Substitutions in a nanobody against a Thermococcus MazF family protein

The starting design is a 115-residue nanobody (VHH) modelled against a MazF family transcriptional regulator from Thermococcus. All structures and binding outcomes here are computed predictions, not measurements.

Target sequence: MSRRCEAPRGLRQWEVVLLEFPFSDSPKKKLRPVLVLSNSDFNRISNSVVVCQITSNLSSGFKEYNVFIEPGDVCLYGDAFMRPSLVKPYMVFSVSKREVRFKVGVLSEEKADEVKEKLKKLFD

Starting nanobody: QLQLVESGGGLVQAGGSMRLSCAASRNIRNFEVGWHRQAPGKQRELVAKINGGGTDYADSVKGRFTISRDNTKNTVYLQMNSLKVEDTAVYYCAAIDPREYDIYWGQGTQVTVSS

Predicted complex (target, then binder):
């Protein structure tokens, strides 16, 4: 089902990565999955990357604009794991590369194309 | 649920060596473990990490620092050689459980390199 692949150097478009939010005094905190939307050339030269939210809450957001992904839709790096989730292309934001703590994997071409289509729809 | 305790920091002269330890309260064999540092007035930076895919280093420390793991002691080490004044920082150990998306931090240990 799930594929495994090797993580490329740098941040690539369509990678699923985990963000670290600001430090807290808690000895434990959760990382947040996001999808890298900005292209690899931009990612190489910028201190920031453009991403969108991913959530495992499958009832979240707007059905017509979400993209459903399963572990089989992601080529996973190392021991990373992915739950069935929704990509929310309309929840776009910019983050510093410093906030990227861990790489999970990269979307299949088919799912990356779906995200592209939802982004186009959003901006028509 | 996971505690990390750093040790081995202190004062060292430039050109010297020091070994930091990060002891975990339980087995972290499958975790990604990294050393970060934060110098006064600077942003925290990843220095070295180790996981199932191997090791990786910041450019500023390549060839001088070595990260290693002893799974029998649940401990990750950072061997620091040819130390420079700019290596002065608080060094933090962090561990990521890649299956649960949990991150755990130690309290940090001060490293001071004198000229």
């Amino acid at each position: 089902m799930s594929r495994r692949c090797e993580a490329p150097r740098g941040l690539r478009q369509w990678e699923v990565v985990l963000l670290e939010f600001p430090f807290s005094d808690s000895p434990k905190k959760k990382l947040r999955p996001v999808l890298v939307l900005s292209n690899s050339d931009f990612n190489r030269i910028s201190n920031s990357v453009v991403v969108c939210q991913i959530t495992s809450n499958l009832s979240s957001g707007f059905k017509e604009y979400n993209v459903f992904i399963e572990p089989g839709d992601v080529c996973l790096y190392g021991d990373a794991f992915m739950r069935p989730s929704l990509v929310k292309p309309y929840m776009v934001f910019s983050v510093s590369k410093r906030e990227v703590r861990f790489k999970v994997g990269v979307l299949s071409e088919e799912k990356a194309d779906e995200v592209k289509e939802k982004l186009k729809k959003l901006f028509d | 649920q996971l505690q990390l305790v750093e040790s081995g920091g202190g004062l060292v002269q430039a050109g010297g060596s020091m070994r930091l330890s990060c002891a975990a309260s339980r087995n972290i064999r499958n975790f990604e473990v990294g050393w970060h540092r934060q110098a006064p007035g600077k942003q925290r930076e990843l220095v070295a990490k180790i996981n199932g895919g191997g090791t990786d280093y910041a450019d500023s420390v390549k060839g001088r620092f070595t990260i290693s793991r002893d799974n029998t002691k649940n401990t990750v080490y950072l061997q620091m050689n040819s130390l420079k004044v700019e290596d002065t920082a608080v060094y933090y150990c962090a561990a990521i459980d890649p299956r649960e998306y949990d991150i755990y931090w130690g309290q940090g240990t001060q490293v001071t390199v004198s000229s």

Numbering is sequential along each chain and follows no antibody scheme. The binder sits mainly on its CDR3 loop, where Y101 and I103 form backbone hydrogen bonds with target L31 and K29, respectively. Binder Y101 also rests on target L18 and P33, while binder E32, I96 and P98 gather around target F102. Salt bridges join binder E100 to target R83, and binder D102 to target K28 and K30.

Round 1 combines Y101W and I103T, and the predicted association is strongly disfavored relative to the starting baseline. No reliable pose emerges. Tryptophan may fit the tyrosine's site poorly, and threonine offers target L31 less nonpolar surface, but their effects cannot be separated.

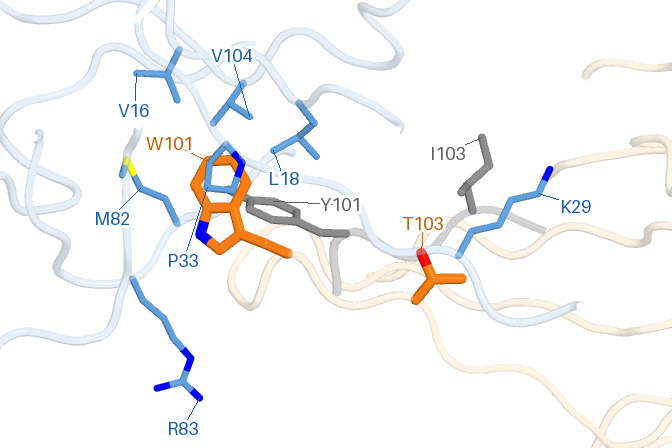
Y101W and I103T near target L18, K29 and P33, with old side chains gray, new ones orange and target residues blue. Only one of the repeated predictions is pictured each time, with dashes for its possible hydrogen bonds; some don't hold up in repeat predictions, and the text doesn't count them.

In round 2, the modelled grip of the G53E variant loosens sharply. This CDR2 glycine has no steady target contact and the variant cannot be placed reliably, so contacts do not explain the loss.

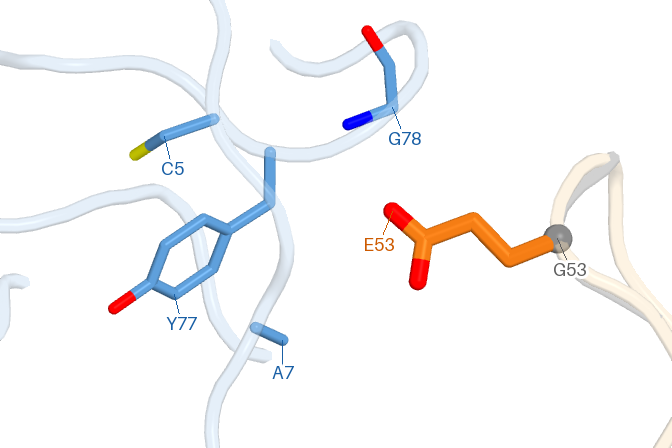
G53E laid onto the earlier pose, near target A7, Y77 and G78.

The Y104L mutant of round 3 is expected to bind far less avidly than the baseline. The tyrosine lies against target K28, whereas the mutant has no dependable pose. A flat ring may support the lysine's hydrocarbon chain better than leucine does.

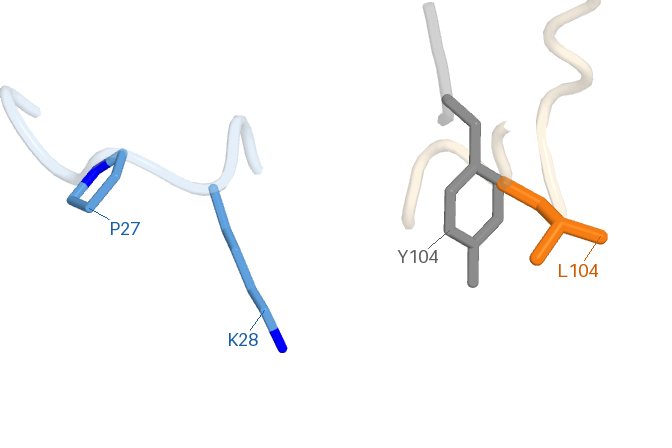
Y104L beside target P27 and K28.

In round 4, the predicted effect of D102E on binding is a large improvement, and the substitution is carried forward. Both acids touch target K28 and K30 and form salt bridges with them. Glutamate's extra methylene may let the same charges meet with less strain.

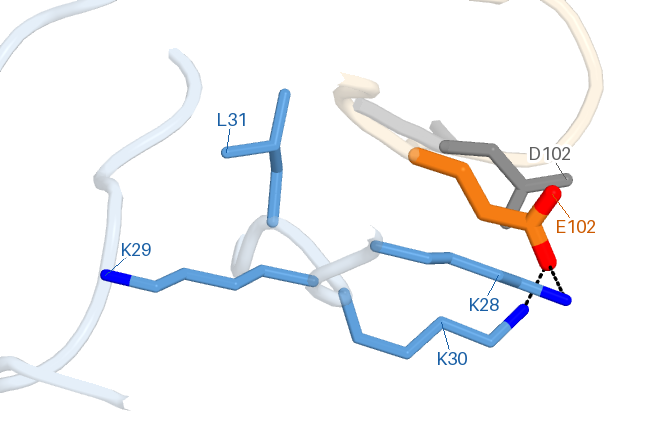
D102E with target K28, K29, K30 and L31.

The computed verdict on I103R in round 5 is greatly reduced binding. The baseline isoleucine nestles among target E20, K29, L31 and R101, and the variant finds no convincing pose. Arginine probably suits neither the leucine nor the positive neighbors.

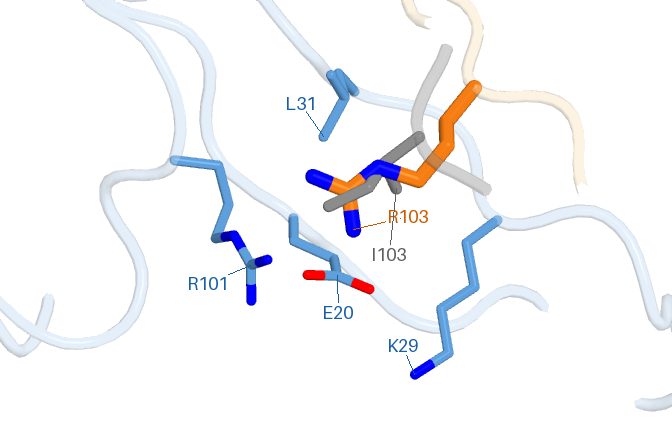
I103R among target E20, K29, L31 and R101.

For the binder carrying E32Q in round 6, the predicted association is favored over the baseline, and the substitution is kept. This CDR1 residue stays against target F102 and gains a hydrogen bond to the backbone of target R101. The likely reason is that an amide, unlike a carboxylate, can donate to a backbone carbonyl.

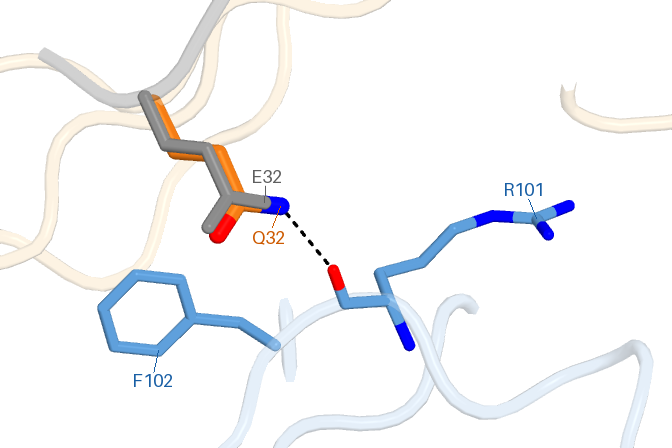
E32Q beside target R101 and F102.

Round 7 pairs Q32I with Y104D, and the modelled grip loosens greatly, leaving no trustworthy pose. Isoleucine cannot make the glutamine's hydrogen bond to target R101, and aspartate removes the ring from target K28. Either loss could be responsible.

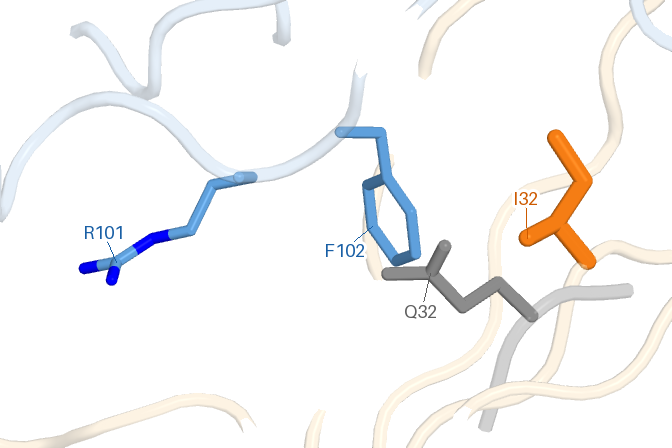
Q32I beside target R101 and F102.

Round 8's mutant, with I96Y and I103L, is expected to bind far less avidly. Binder Y96 reaches target L18 but leaves target R101, while binder L103 keeps only its backbone bond to target K29. Binder Q32 also loses its hold on target R101 and F102, suggesting that the new shapes disturb a closely fitted patch.

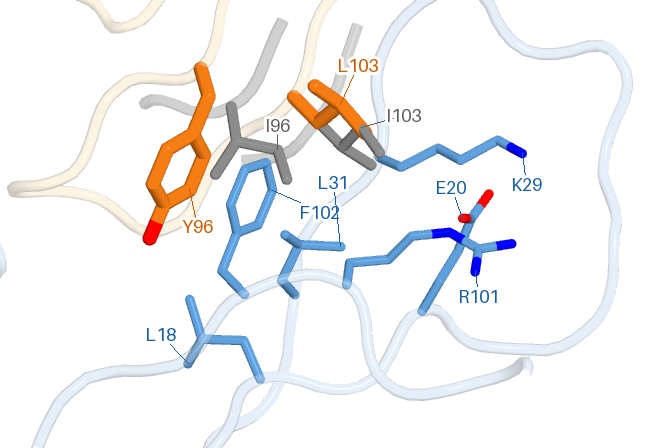
I96Y and I103L near target L18, L31, R101 and F102.

In round 9, the predicted effect of R99E is about neutral, and the baseline stands. Either side chain leans on target F81, so charge seems to matter little here. A new hydrogen bond from the binder's G52 backbone to target D79 brings no evident benefit.

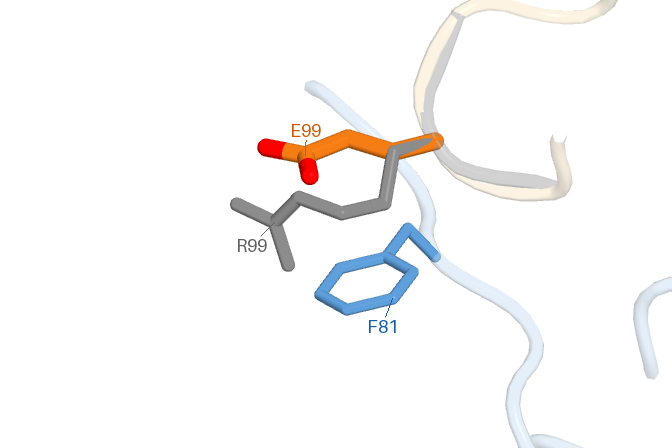
R99E beside target F81.

The computed verdict on G52S with G53E in round 10 is improved binding, and both enter the baseline. Where glycine only grazes target D79, binder S52 hydrogen bonds to its backbone. Binder E53 bonds to the backbone of target A7 and rests on target G78, although binder Y101 loses its packing against target L31. Since G53E alone fares badly in round 2, serine may help seat the glutamate, but the baseline has also changed in between.

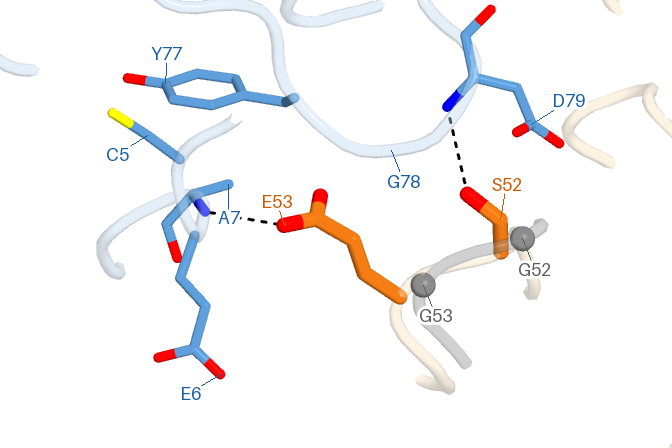
G52S and G53E near target A7, G78 and D79.

With S52G and I103F in round 11, the predicted association is strongly disfavored. Glycine gives up the bond to target D79. Phenylalanine touches target K30 but no longer target R101, and the binder's framework W105 parts from target E20. Both the missing hydroxyl and the bulkier ring may contribute.

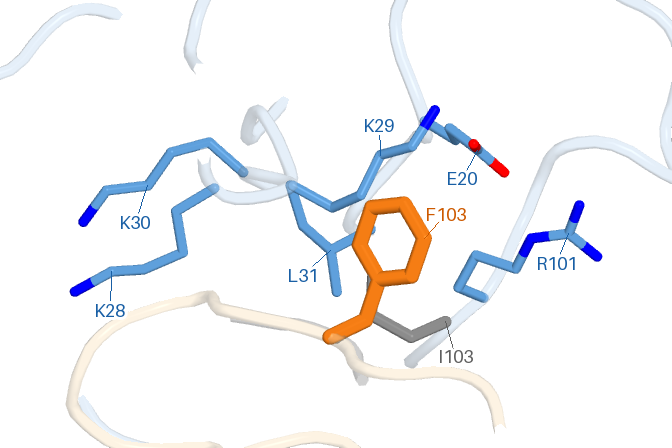
I103F among target E20, K29, K30, L31 and R101.

In round 12, the modelled grip of the P98N variant neither tightens nor loosens appreciably, so proline stays. Asparagine remains against target F102 and replaces packing on target D79 with a hydrogen bond. Binder S52 gains contact with that aspartate too, but binder E100 loses its salt bridge to target R83, perhaps cancelling the gains.

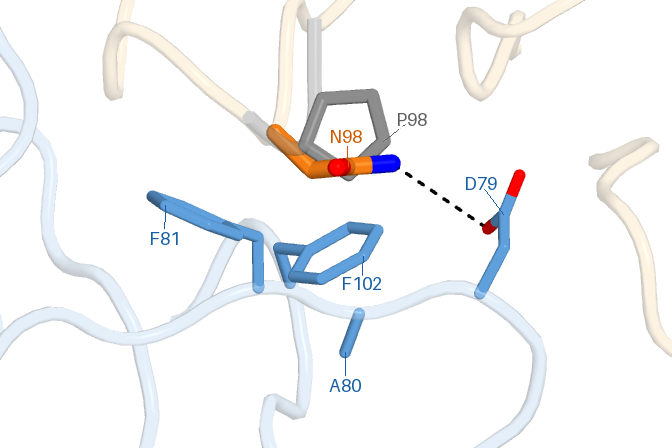
P98N near target D79, F81 and F102.

The N30H mutant of round 13 is expected to bind much as the baseline does, and is not retained. Histidine turns a glancing CDR1 contact with target D79 into a hydrogen bond, which may be worth little more than the bonds to water it replaces.

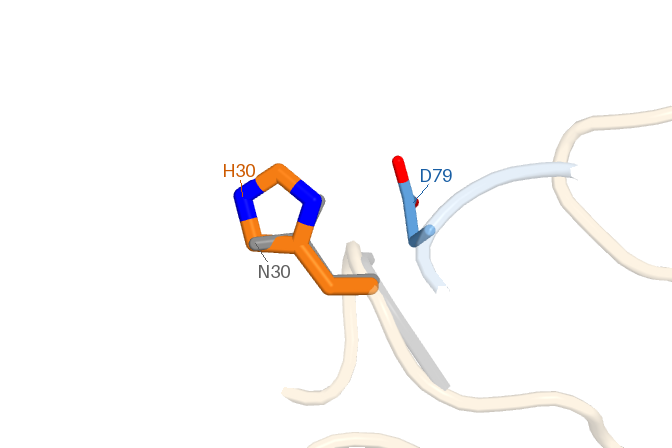
N30H beside target D79.

In round 14, the predicted effect of Y101V with Y104D is a large reduction in binding, with no credible pose. Valine probably cannot span target L18, P33 and F81 as the tyrosine does, and it has no hydroxyl for the target F81 backbone. Binder Y104 has no steady contact in this baseline, but its replacement may still matter.

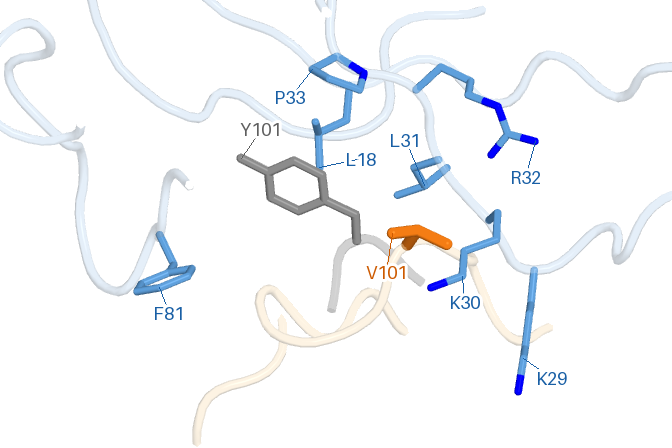
Y101V laid onto the earlier pose, near target L18, L31, P33 and F81.

The computed verdict on S52T with I103V in round 15 is greatly reduced binding. Threonine merely brushes target G78 and D79 without the serine's hydrogen bond, possibly hindered by its methyl group. The shorter valine misses target R101, and binder W105 no longer lies against target E20.

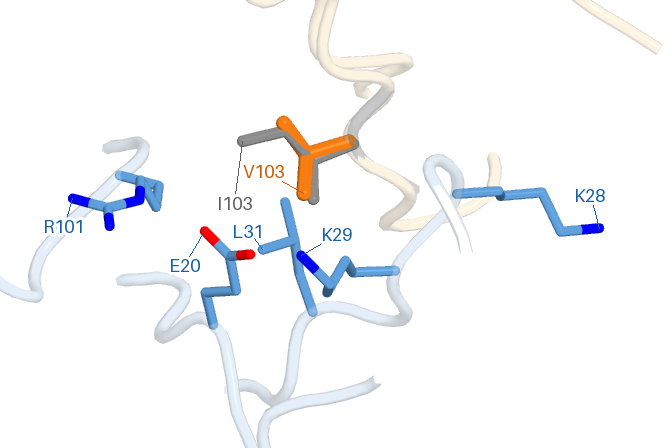
I103V among target E20, K29, L31 and R101.

For the binder carrying I103D in round 16, the predicted association is strongly disfavored. Aspartate gains a salt bridge to target R101, and binder R44 gains one to target E20. However, binder W105 and residue 103 both leave target E20, and binder E102 loses its bridge to target K30. Placing a charge against target L31, near an acid, plausibly costs more than the new pairs return.

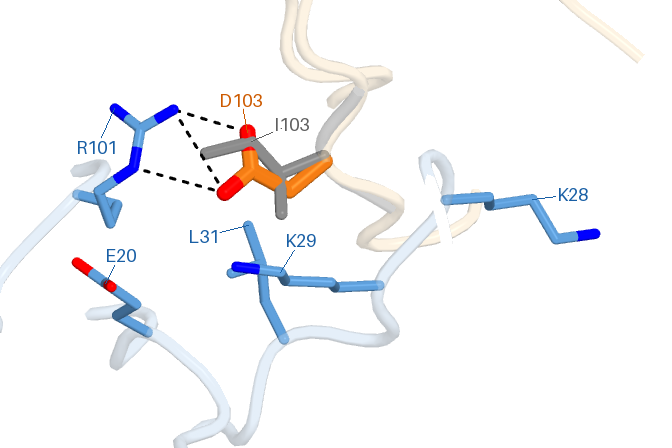
I103D among target E20, K29, L31 and R101.

Round 17 combines S52N and I103V, and the modelled grip loosens sharply. Asparagine bonds to target D79, though no longer to its backbone, and binder E53 loses its bond to target A7. Valine again falls short of target R101, but it is never tested alone, so its share is uncertain.

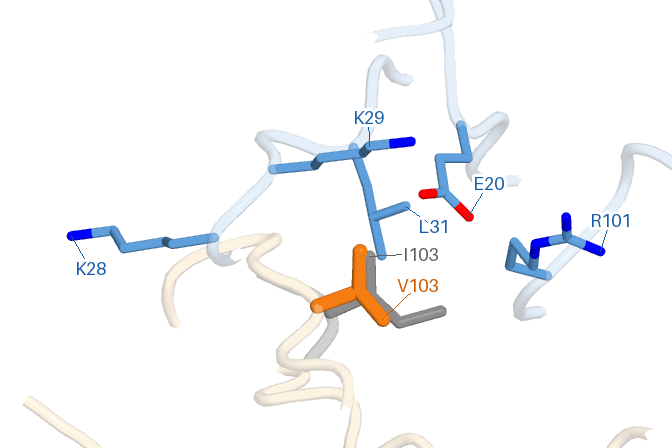
I103V with target E20, K28, K29, L31 and R101.

The best design of the series is the round 10 variant, which carries E32Q, G52S, G53E and D102E and is predicted to bind far better than the start.

Final nanobody: QLQLVESGGGLVQAGGSMRLSCAASRNIRNFQVGWHRQAPGKQRELVAKINSEGTDYADSVKGRFTISRDNTKNTVYLQMNSLKVEDTAVYYCAAIDPREYEIYWGQGTQVTVSS

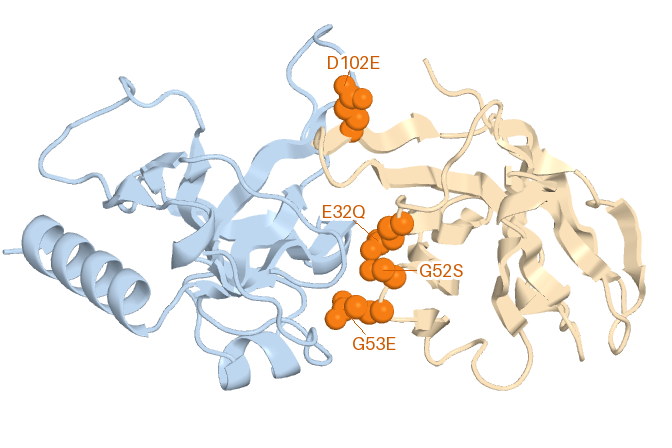
The whole final complex, with the target pale blue, the binder pale orange and side chains that differ from the start as orange spheres.

The predictions favor a binder whose CDR3 pairs with the backbone of target K29 and L31 and covers the adjacent surface with closely fitting side chains. On the binder, that means isoleucine at 96 and 103 and tyrosine at 101, with glutamate at 102 to reach target K30. Around this core, they favor hydrogen bonds to the target backbone from binder Q32 and from S52 and E53 together. Binder positions 30, 98 and 99 tolerate the one substitution tried at each, though the added bonds to target D79 bring no clear gain. The predictions argue against either charge at binder position 103 and against replacing Y104. On less direct evidence, they also disfavor reshaping I96, Y101 or I103, and using E53 without serine beside it.